Researcher: The site we want to cover on L-2-amino-thiazoline-4-carboxylic acid hydrolase, from Bacillota, is a helical surface that mixes oily side chains with charged ones of both signs. A binder has to bury grease there without stranding a charge. We start from an 87-residue minibinder.
Target: MSITNEAKIKDPSTQAMRGLCAKRATTICYMIDEAKKLGLDDAFARKAIWQYGLDIGNEIKKQMKDPSDMVEFAEFFGIGFDKNIYEMQTVAADAEKLHIDFHYCPYVAQWLKMGRPVAELDRLCDIAMEGDRAIGACFEDFKFTLGKTIAQGNCVCEIRFDKVGK
Starting binder: MRDFKDDKDDDDDDREDDGYFRKRVMKEMKEEMKEAIFFIAVLIEEFDEKKNGRDDDKDTREMEEEFIERIIIALIRIFKEDFFEFF

A model of the two together, with the target as the first chain:
Amino acid sequence: MSITNEAKIKDPSTQAMRGLCAKRATTICYMIDEAKKLGLDDAFARKAIWQYGLDIGNEIKKQMKDPSDMVEFAEFFGIGFDKNIYEMQTVAADAEKLHIDFHYCPYVAQWLKMGRPVAELDRLCDIAMEGDRAIGACFEDFKFTLGKTIAQGNCVCEIRFDKVGK
Amino acid sequence: MRDFKDDKDDDDDDREDDGYFRKRVMKEMKEEMKEAIFFIAVLIEEFDEKKNGRDDDKDTREMEEEFIERIIIALIRIFKEDFFEFF
Repeated sequence: MSITNEAKIKDPSTQAMRGLCAKRATTICYMIDEAKKLGLDDAFARKAIWQYGLDIGNEIKKQMKDPSDMVEFAEFFGIGFDKNIYEMQTVAADAEKLHIDFHYCPYVAQWLKMGRPVAELDRLCDIAMEGDRAIGACFEDFKFTLGKTIAQGNCVCEIRFDKVGK
Repeated sequence: MRDFKDDKDDDDDDREDDGYFRKRVMKEMKEEMKEAIFFIAVLIEEFDEKKNGRDDDKDTREMEEEFIERIIIALIRIFKEDFFEFF
């Protein structure tokens, strides 16, 4: 299995912001490595990223007029530097769903640069996505689903928010 | 992990504004530090639970101190370069 993760947007500001993403990617790996030296597994990382994601999701919720409104929720994504960092493409956005494809992953890029085995990347990505799962969990009416990912050898990461009951 | 909200500024169309970029960098660094603090807190809690019933042993205390030191050193290494590069 090979990983394809080539950036098309290469302006200095986007590259600088991706550098900060790389530090987060590095932190995740180092914390897991230290935990394993003490006989722990990586469950703490999911828990910590979950707590961080709850803070993000609750902050979004405070800014919304109607926390059940998927159209309003969508306004918090794909804006400013984030659109360029991940090369986001909205594939569906309406009252019932927000589906975004990320065409570039700066975390996968950093893990490969660090020499992490390709077989590790799917799990590392899944751990990192605990934040988005927590964001979704802040909203009674939304469900987050992570689809195919670049870390699995796919062309994109499939970020999917759907209204519950669909 | 991406930032969930842009800060609304009067210069929405001015993406070359150094003030806007620097503000976004500062916000991102603060959020990454916050996440790292969650890592530290949860990891210490999990380690304390694992060593349950051994917390008064000299060897157990030395192992905990070594662990905390390694975590602090790793975080300093990760964030040190960003601090001097952007500040």
How does it sit?

Modeller: The binder's first helix does most of the work. Its F39 lies among the target's M31, F44, A45 and A48, while its K34 pairs with the target's D55. The second helix adds I71 near the target's M31 and R70 in a salt bridge with the target's E34. The N-terminal loop runs past the target's D82. None of these binders has been made or assayed: the structures and the effects on binding are all computed.

Researcher: The first mutant carries three replacements: F to Y at position 4 in the loop, and E to I at position 32 and V to I at position 42, both in helix 1. What happens?

Modeller: The modelled interface improves, and this mutant becomes the current lead. All three residues keep their neighbours: Y4 stays by the target's I56, E59 and I60, I32 by its L20 and R24, and I42 by its F44, K47 and A48. The binder's unchanged I40 also reaches the target's M31. Isoleucine probably suits the oily neighbours at 32 and 42, but the three changes came together and can't be ranked.

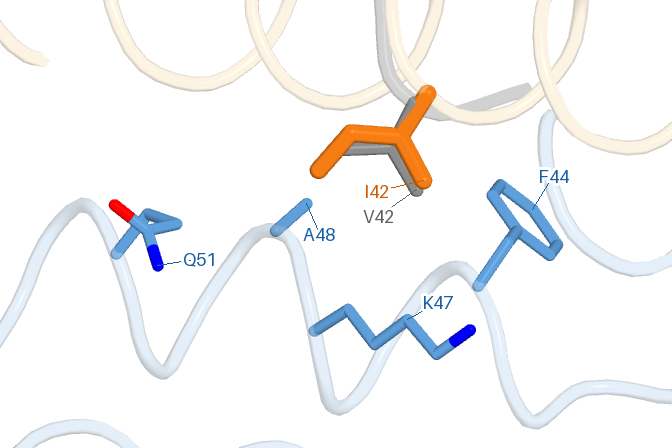
V to I at position 42, with the old side chain in gray, the new one in orange and the target's F44, K47, A48 and Q51 in blue. Here and below, any dashes link polar atoms that lie close in one sampled model; the text counts only contacts that most of the models share.

Researcher: Next, a single replacement further along helix 1: E to S at position 46. Does that acid matter?

Modeller: Hardly, by this prediction: the effect is neutral, and the current lead stays. E46 forms a salt bridge with the target's K47 and touches F44. S46 loses the charge pairing and only grazes the target's L40 and F44. That salt bridge probably contributes little overall.

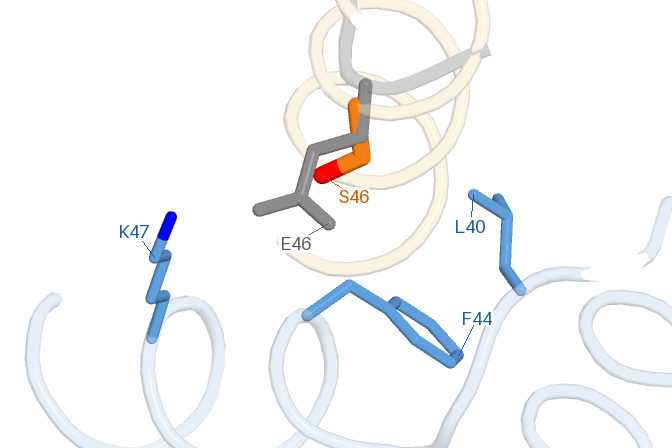
E to S at position 46, beside the target's L40, F44 and K47.

Researcher: The next mutant puts acids at two places: M to E at position 1, and L to E at position 43 in helix 1.

Modeller: The predicted effect is strongly negative, so the lead is unchanged. In the lead, M1 makes a backbone hydrogen bond to the target's Y86, and L43 sits against the target's A35 and F44. The mutant's complex isn't predicted with confidence, so its new contacts can't be read. A charge at 43 would face oily neighbours, which is a likely problem, though the change at position 1 can't be excluded.

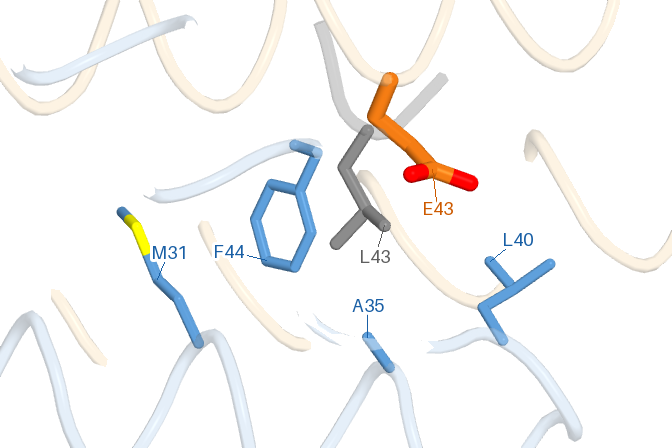
L to E at position 43, with the target's M31, A35, L40 and F44.

Researcher: Now two charged residues become aromatic: R to F at position 70 in helix 2, and D to Y at position 82 in helix 3.

Modeller: The modelled interface deteriorates, and the current lead holds. R70 pairs with the target's E34, and D82 with the target's K23. F70 still lies against E34 and gains M31, but Y82 has no steady contact. Losing two salt bridges is a plausible cause, with no way to divide the blame.

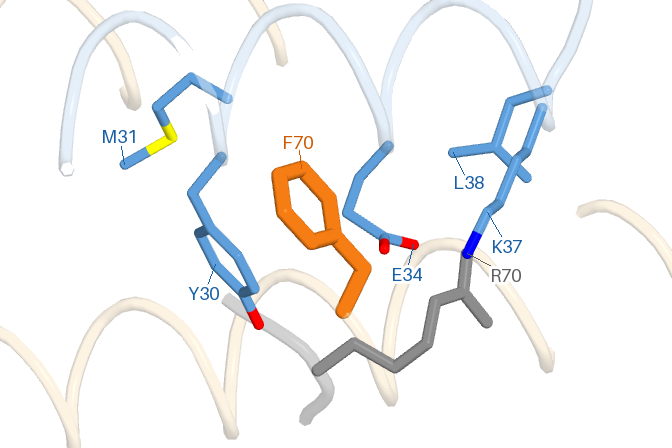
R to F at position 70, near the target's Y30, M31, E34, K37 and L38.

Researcher: Three replacements follow: R to N at position 2 in the loop, I to W at position 40 in helix 1, and R to L at position 77 in helix 2.

Modeller: The predicted effect is negative, and large; the mutant is dropped. R2 had only a glancing contact with the target's D82, I40 touched M31, and R77 made a hydrogen bond to Y30. None of the three new residues keeps a steady contact, and the binder's A74 also leaves Y30. Tryptophan's bulk may not fit where isoleucine did, but the trio can't be separated.

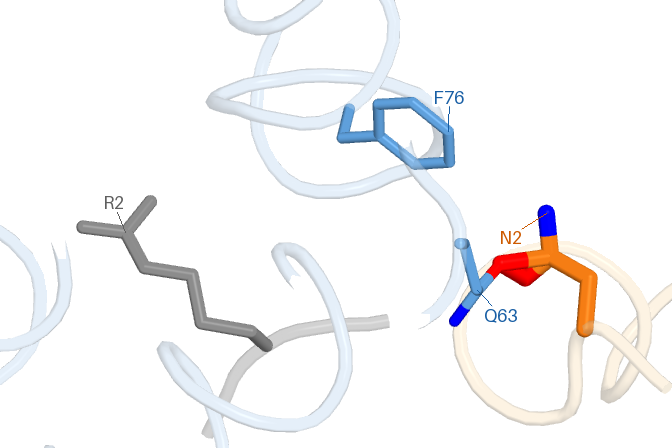
R to N at position 2, with the old binder laid onto the new pose and the target's Q63 and F76 drawn.

Researcher: Back on the current lead, helix 1 takes two replacements: V to Q at position 25 and F to M at position 39.

Modeller: The modelled interface improves, and the lead passes to this mutant. V25 rested on the target's L20; Q25 touches A16, M17 and L20 only lightly. F39 met the target's I28, M31, F44, A45, A48 and I49, and M39 keeps four of those, giving up I28 and A45. Methionine preserves the oily character, yet the contact list shrinks, so it doesn't explain the gain. Nor can the pair be split.

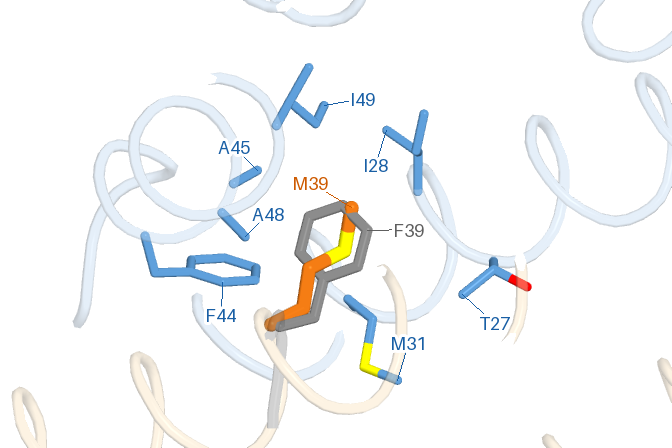
F to M at position 39, among the target's T27, I28, M31, F44, A45, A48 and I49.

Researcher: Take the loop alone: R to K at position 2, keeping the positive charge.

Modeller: There is no real change, so the current lead stays. R2 lies against the target's F102 and forms a salt bridge with its D132. K2 has neither contact, which suggests that this loop pairing carries little weight.

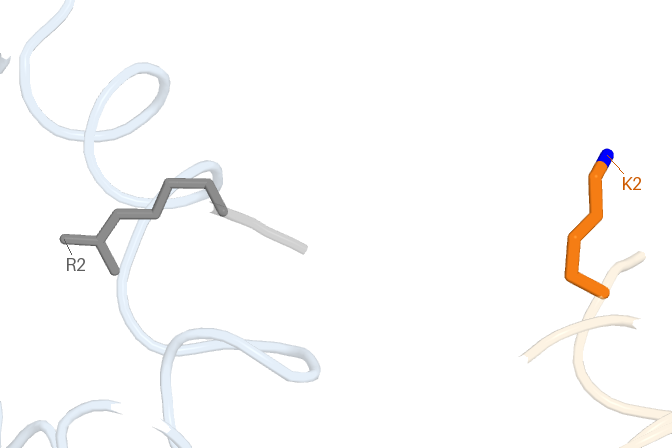
R to K at position 2, with the old binder laid onto the new pose and no target residue close enough to draw.

Researcher: And F to L at position 21, near the start of helix 1? That trades an aromatic ring for a smaller oily side chain.

Modeller: The predicted effect is again about nil, and the lead is kept. F21 touches the target's S13, A16, M17 and F81; L21 loses only A16. The binder's M1 picks up F102. An oily residue of either shape seems to serve here.

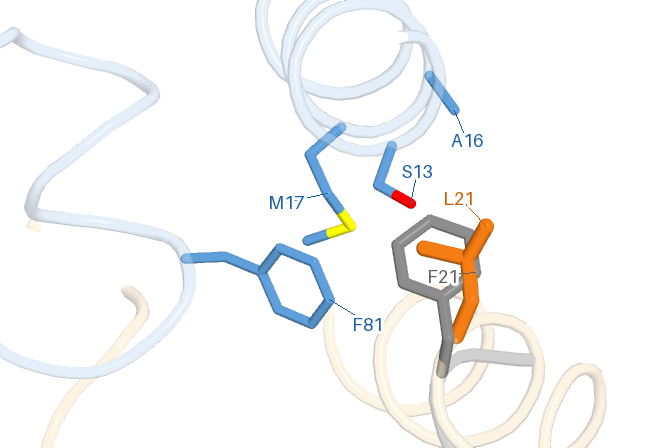
F to L at position 21, with the target's S13, A16, M17 and F81.

Researcher: Two oily residues now turn polar: I to K at position 42 in helix 1, and I to H at position 71 in helix 2.

Modeller: The modelled interface deteriorates badly, and the lead doesn't move. K42 still touches the target's F44, K47 and A48, while H71 keeps M31 and E34 but loses Y30. Nearby, the binder's L43 lets go of the target's L40. Placing a lysine beside the target's K47 sets like charges together, a probable fault, although H71 may share it.

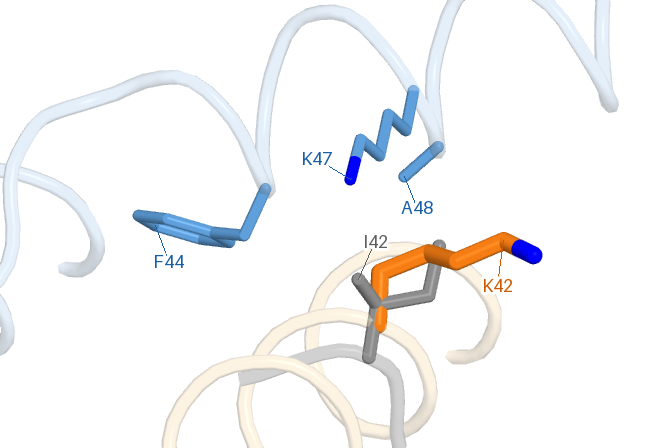
I to K at position 42, beside the target's F44, K47 and A48.

Researcher: Next, R to I at position 2, along with R to K at position 70 in helix 2.

Modeller: The predicted effect is negative, and the current lead survives. I2 loses the contacts with the target's F102 and D132. K70 keeps the salt bridge with E34, but not the packing against it or the backbone hydrogen bond to Y30. Both arginine and lysine also sit close to the like-charged K37. The lost contacts at 70 may matter, but this pair doesn't prove it.

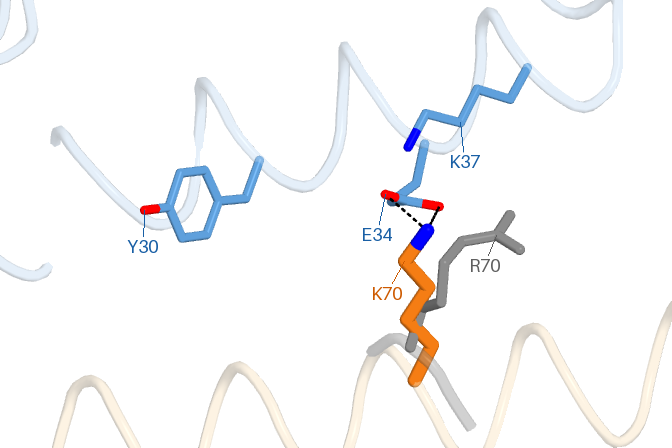
R to K at position 70, with the target's Y30, E34 and K37.

Researcher: The same R to K at position 70 returns in new company: K to Q at position 5 and D to K at position 7, both in the loop.

Modeller: This mutant is also predicted to be worse, so it is set aside. K70 shows the same losses as before. K5 only brushed the target's E59 and Q63, and Q5 has no steady contact; K7 gains a faint touch on E75. Two declines with R70K in common point towards position 70, without isolating it.

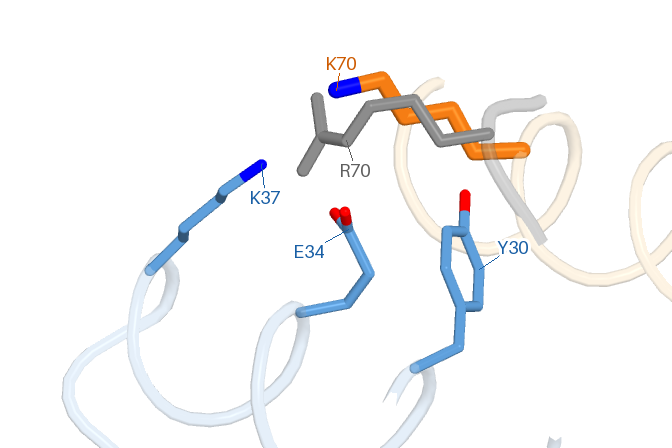
R to K at position 70 in the mutant that also changes positions 5 and 7, with the target's Y30, E34 and K37.

Researcher: A subtle one: L to I at position 43, alone.

Modeller: The modelled interface improves, giving a new current lead. I43 keeps the target's A35, L40 and F44 and adds M31. Here the credit belongs to one replacement. Its branched shape may fit this oily patch better, though contacts elsewhere shift both ways: the binder's I78 regains Y30, while its E28 leaves M17.

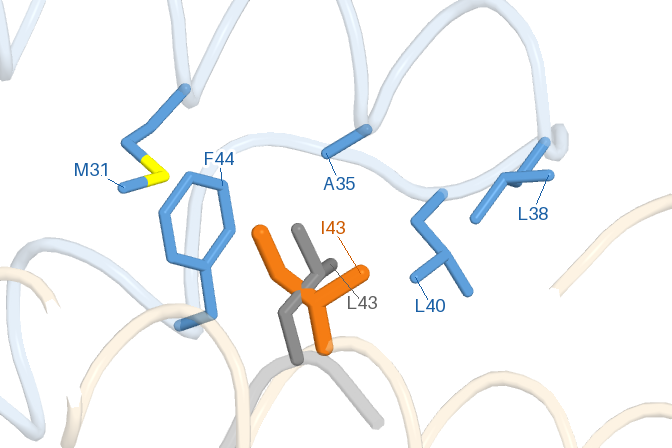
L to I at position 43, among the target's M31, A35, L38, L40 and F44.

Researcher: On that lead, three replacements: R to I at position 2, E to A at position 46 in helix 1, and E to D at position 81 in helix 3.

Modeller: The prediction barely shifts, and the lead remains. I2 gives up the salt bridge with the target's D132 and a backbone hydrogen bond to D82, but rests on F102. A46 keeps L40 and loses the pairing with K47. Position 81 has no steady contact before or after. The lost charge pairs again seem to cost little.

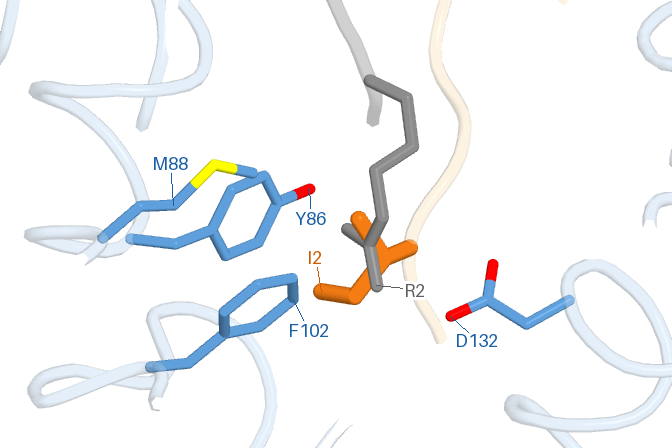
R to I at position 2, with the old binder laid onto the new pose and the target's Y86, M88, F102 and D132 drawn.

Researcher: Then R to I at position 2 with R to N at position 24 in helix 1 and E to R at position 62 in helix 2.

Modeller: The interface is predicted to hold level, with no change of lead. I2 has no steady contact this time. R24 touched the target's M17 and F81, and N24 keeps only F81. Position 62 stays clear of the target in both forms, so its charge reversal would be expected to matter little.

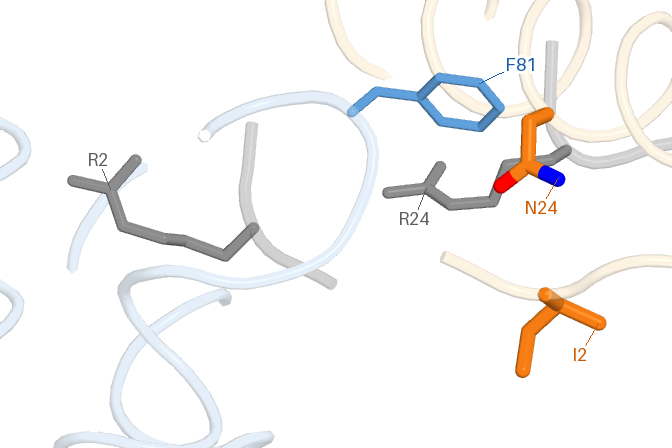
R to I at position 2 and R to N at position 24, with the old binder laid onto the new pose and the target's F81 drawn.

Researcher: What about R to M at position 2 together with F to L at position 21?

Modeller: The predicted effect is neutral, and the lead stands. M2 finds no steady partner, and L21 once more loses A16 while holding the target's S13, M17 and F81. The loop loosens too: D3 and K5 each drop a hydrogen bond. Tolerance at both positions fits the earlier mutants.

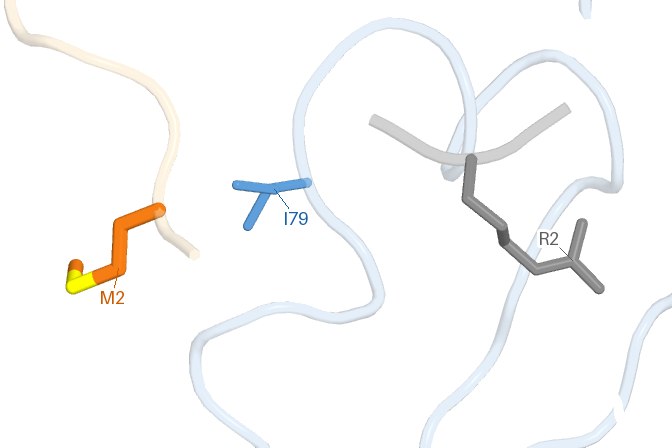
R to M at position 2, with the old binder laid onto the new pose and the target's I79 drawn.

Researcher: And R to I at position 2 by itself?

Modeller: It makes no appreciable difference, and the current lead is retained. I2 swaps its links to the target's D82 and D132 for contacts with R24, I49, Y52 and G131. The new oily contacts may offset the lost polar ones.

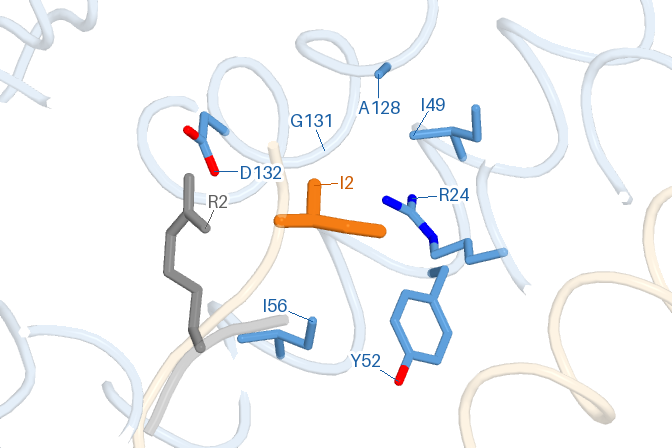
R to I at position 2, with the old binder laid onto the new pose and the target's R24, I49, Y52, I56, A128, G131 and D132 drawn.

Researcher: Which design stands at the end?

Modeller: The L43I mutant is the overall best, and its modelled interface is far better than the starting one. It carries F4Y, V25Q, E32I, F39M, V42I and L43I.
Final binder: MRDYKDDKDDDDDDREDDGYFRKRQMKEMKEIMKEAIFMIAIIIEEFDEKKNGRDDDKDTREMEEEFIERIIIALIRIFKEDFFEFF

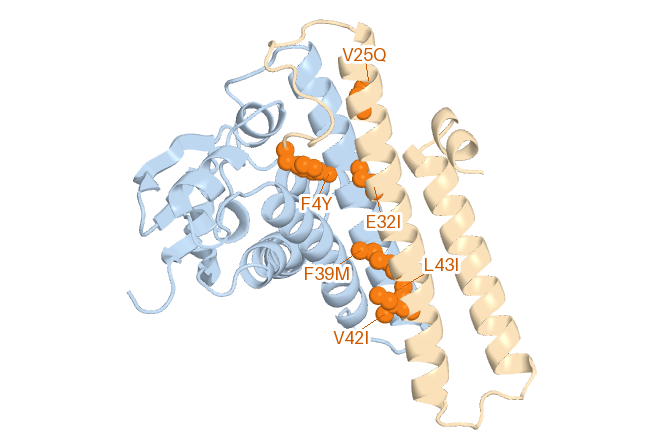
The whole final complex, with the target in pale blue, the binder in pale orange and the side chains that differ from the start as orange spheres.

Researcher: So what does this target want from a binder?

Modeller: The predictions favor an oily stripe along helix 1. Position 43 is the clearest case: isoleucine beats leucine beside the target's M31, A35, L40 and F44, and the mutant with glutamate there fails badly, though M1E came with it. Isoleucine at 42 and 32 and methionine at 39 belong to improved mutants, but none was tested alone. Keep 40 as isoleucine; tryptophan appears only in a poor trio.

On helix 2, keep arginine at 70, facing the target's E34. Every mutant that replaces it is predicted to be worse, always with other changes present. Isoleucine at 71 also looks worth keeping, near M31 and E34.

Other positions are forgiving. At 21, phenylalanine and leucine score alike. At 46, serine alone does as well as glutamate, despite losing the pairing with the target's K47. At 2, lysine or isoleucine alone changes little.

What to avoid, then, is charge within the oily stripe, above all a lysine beside K47, and the loss of R70. A visible salt bridge is no guarantee of value: those at 2 and 46 can go at little predicted cost.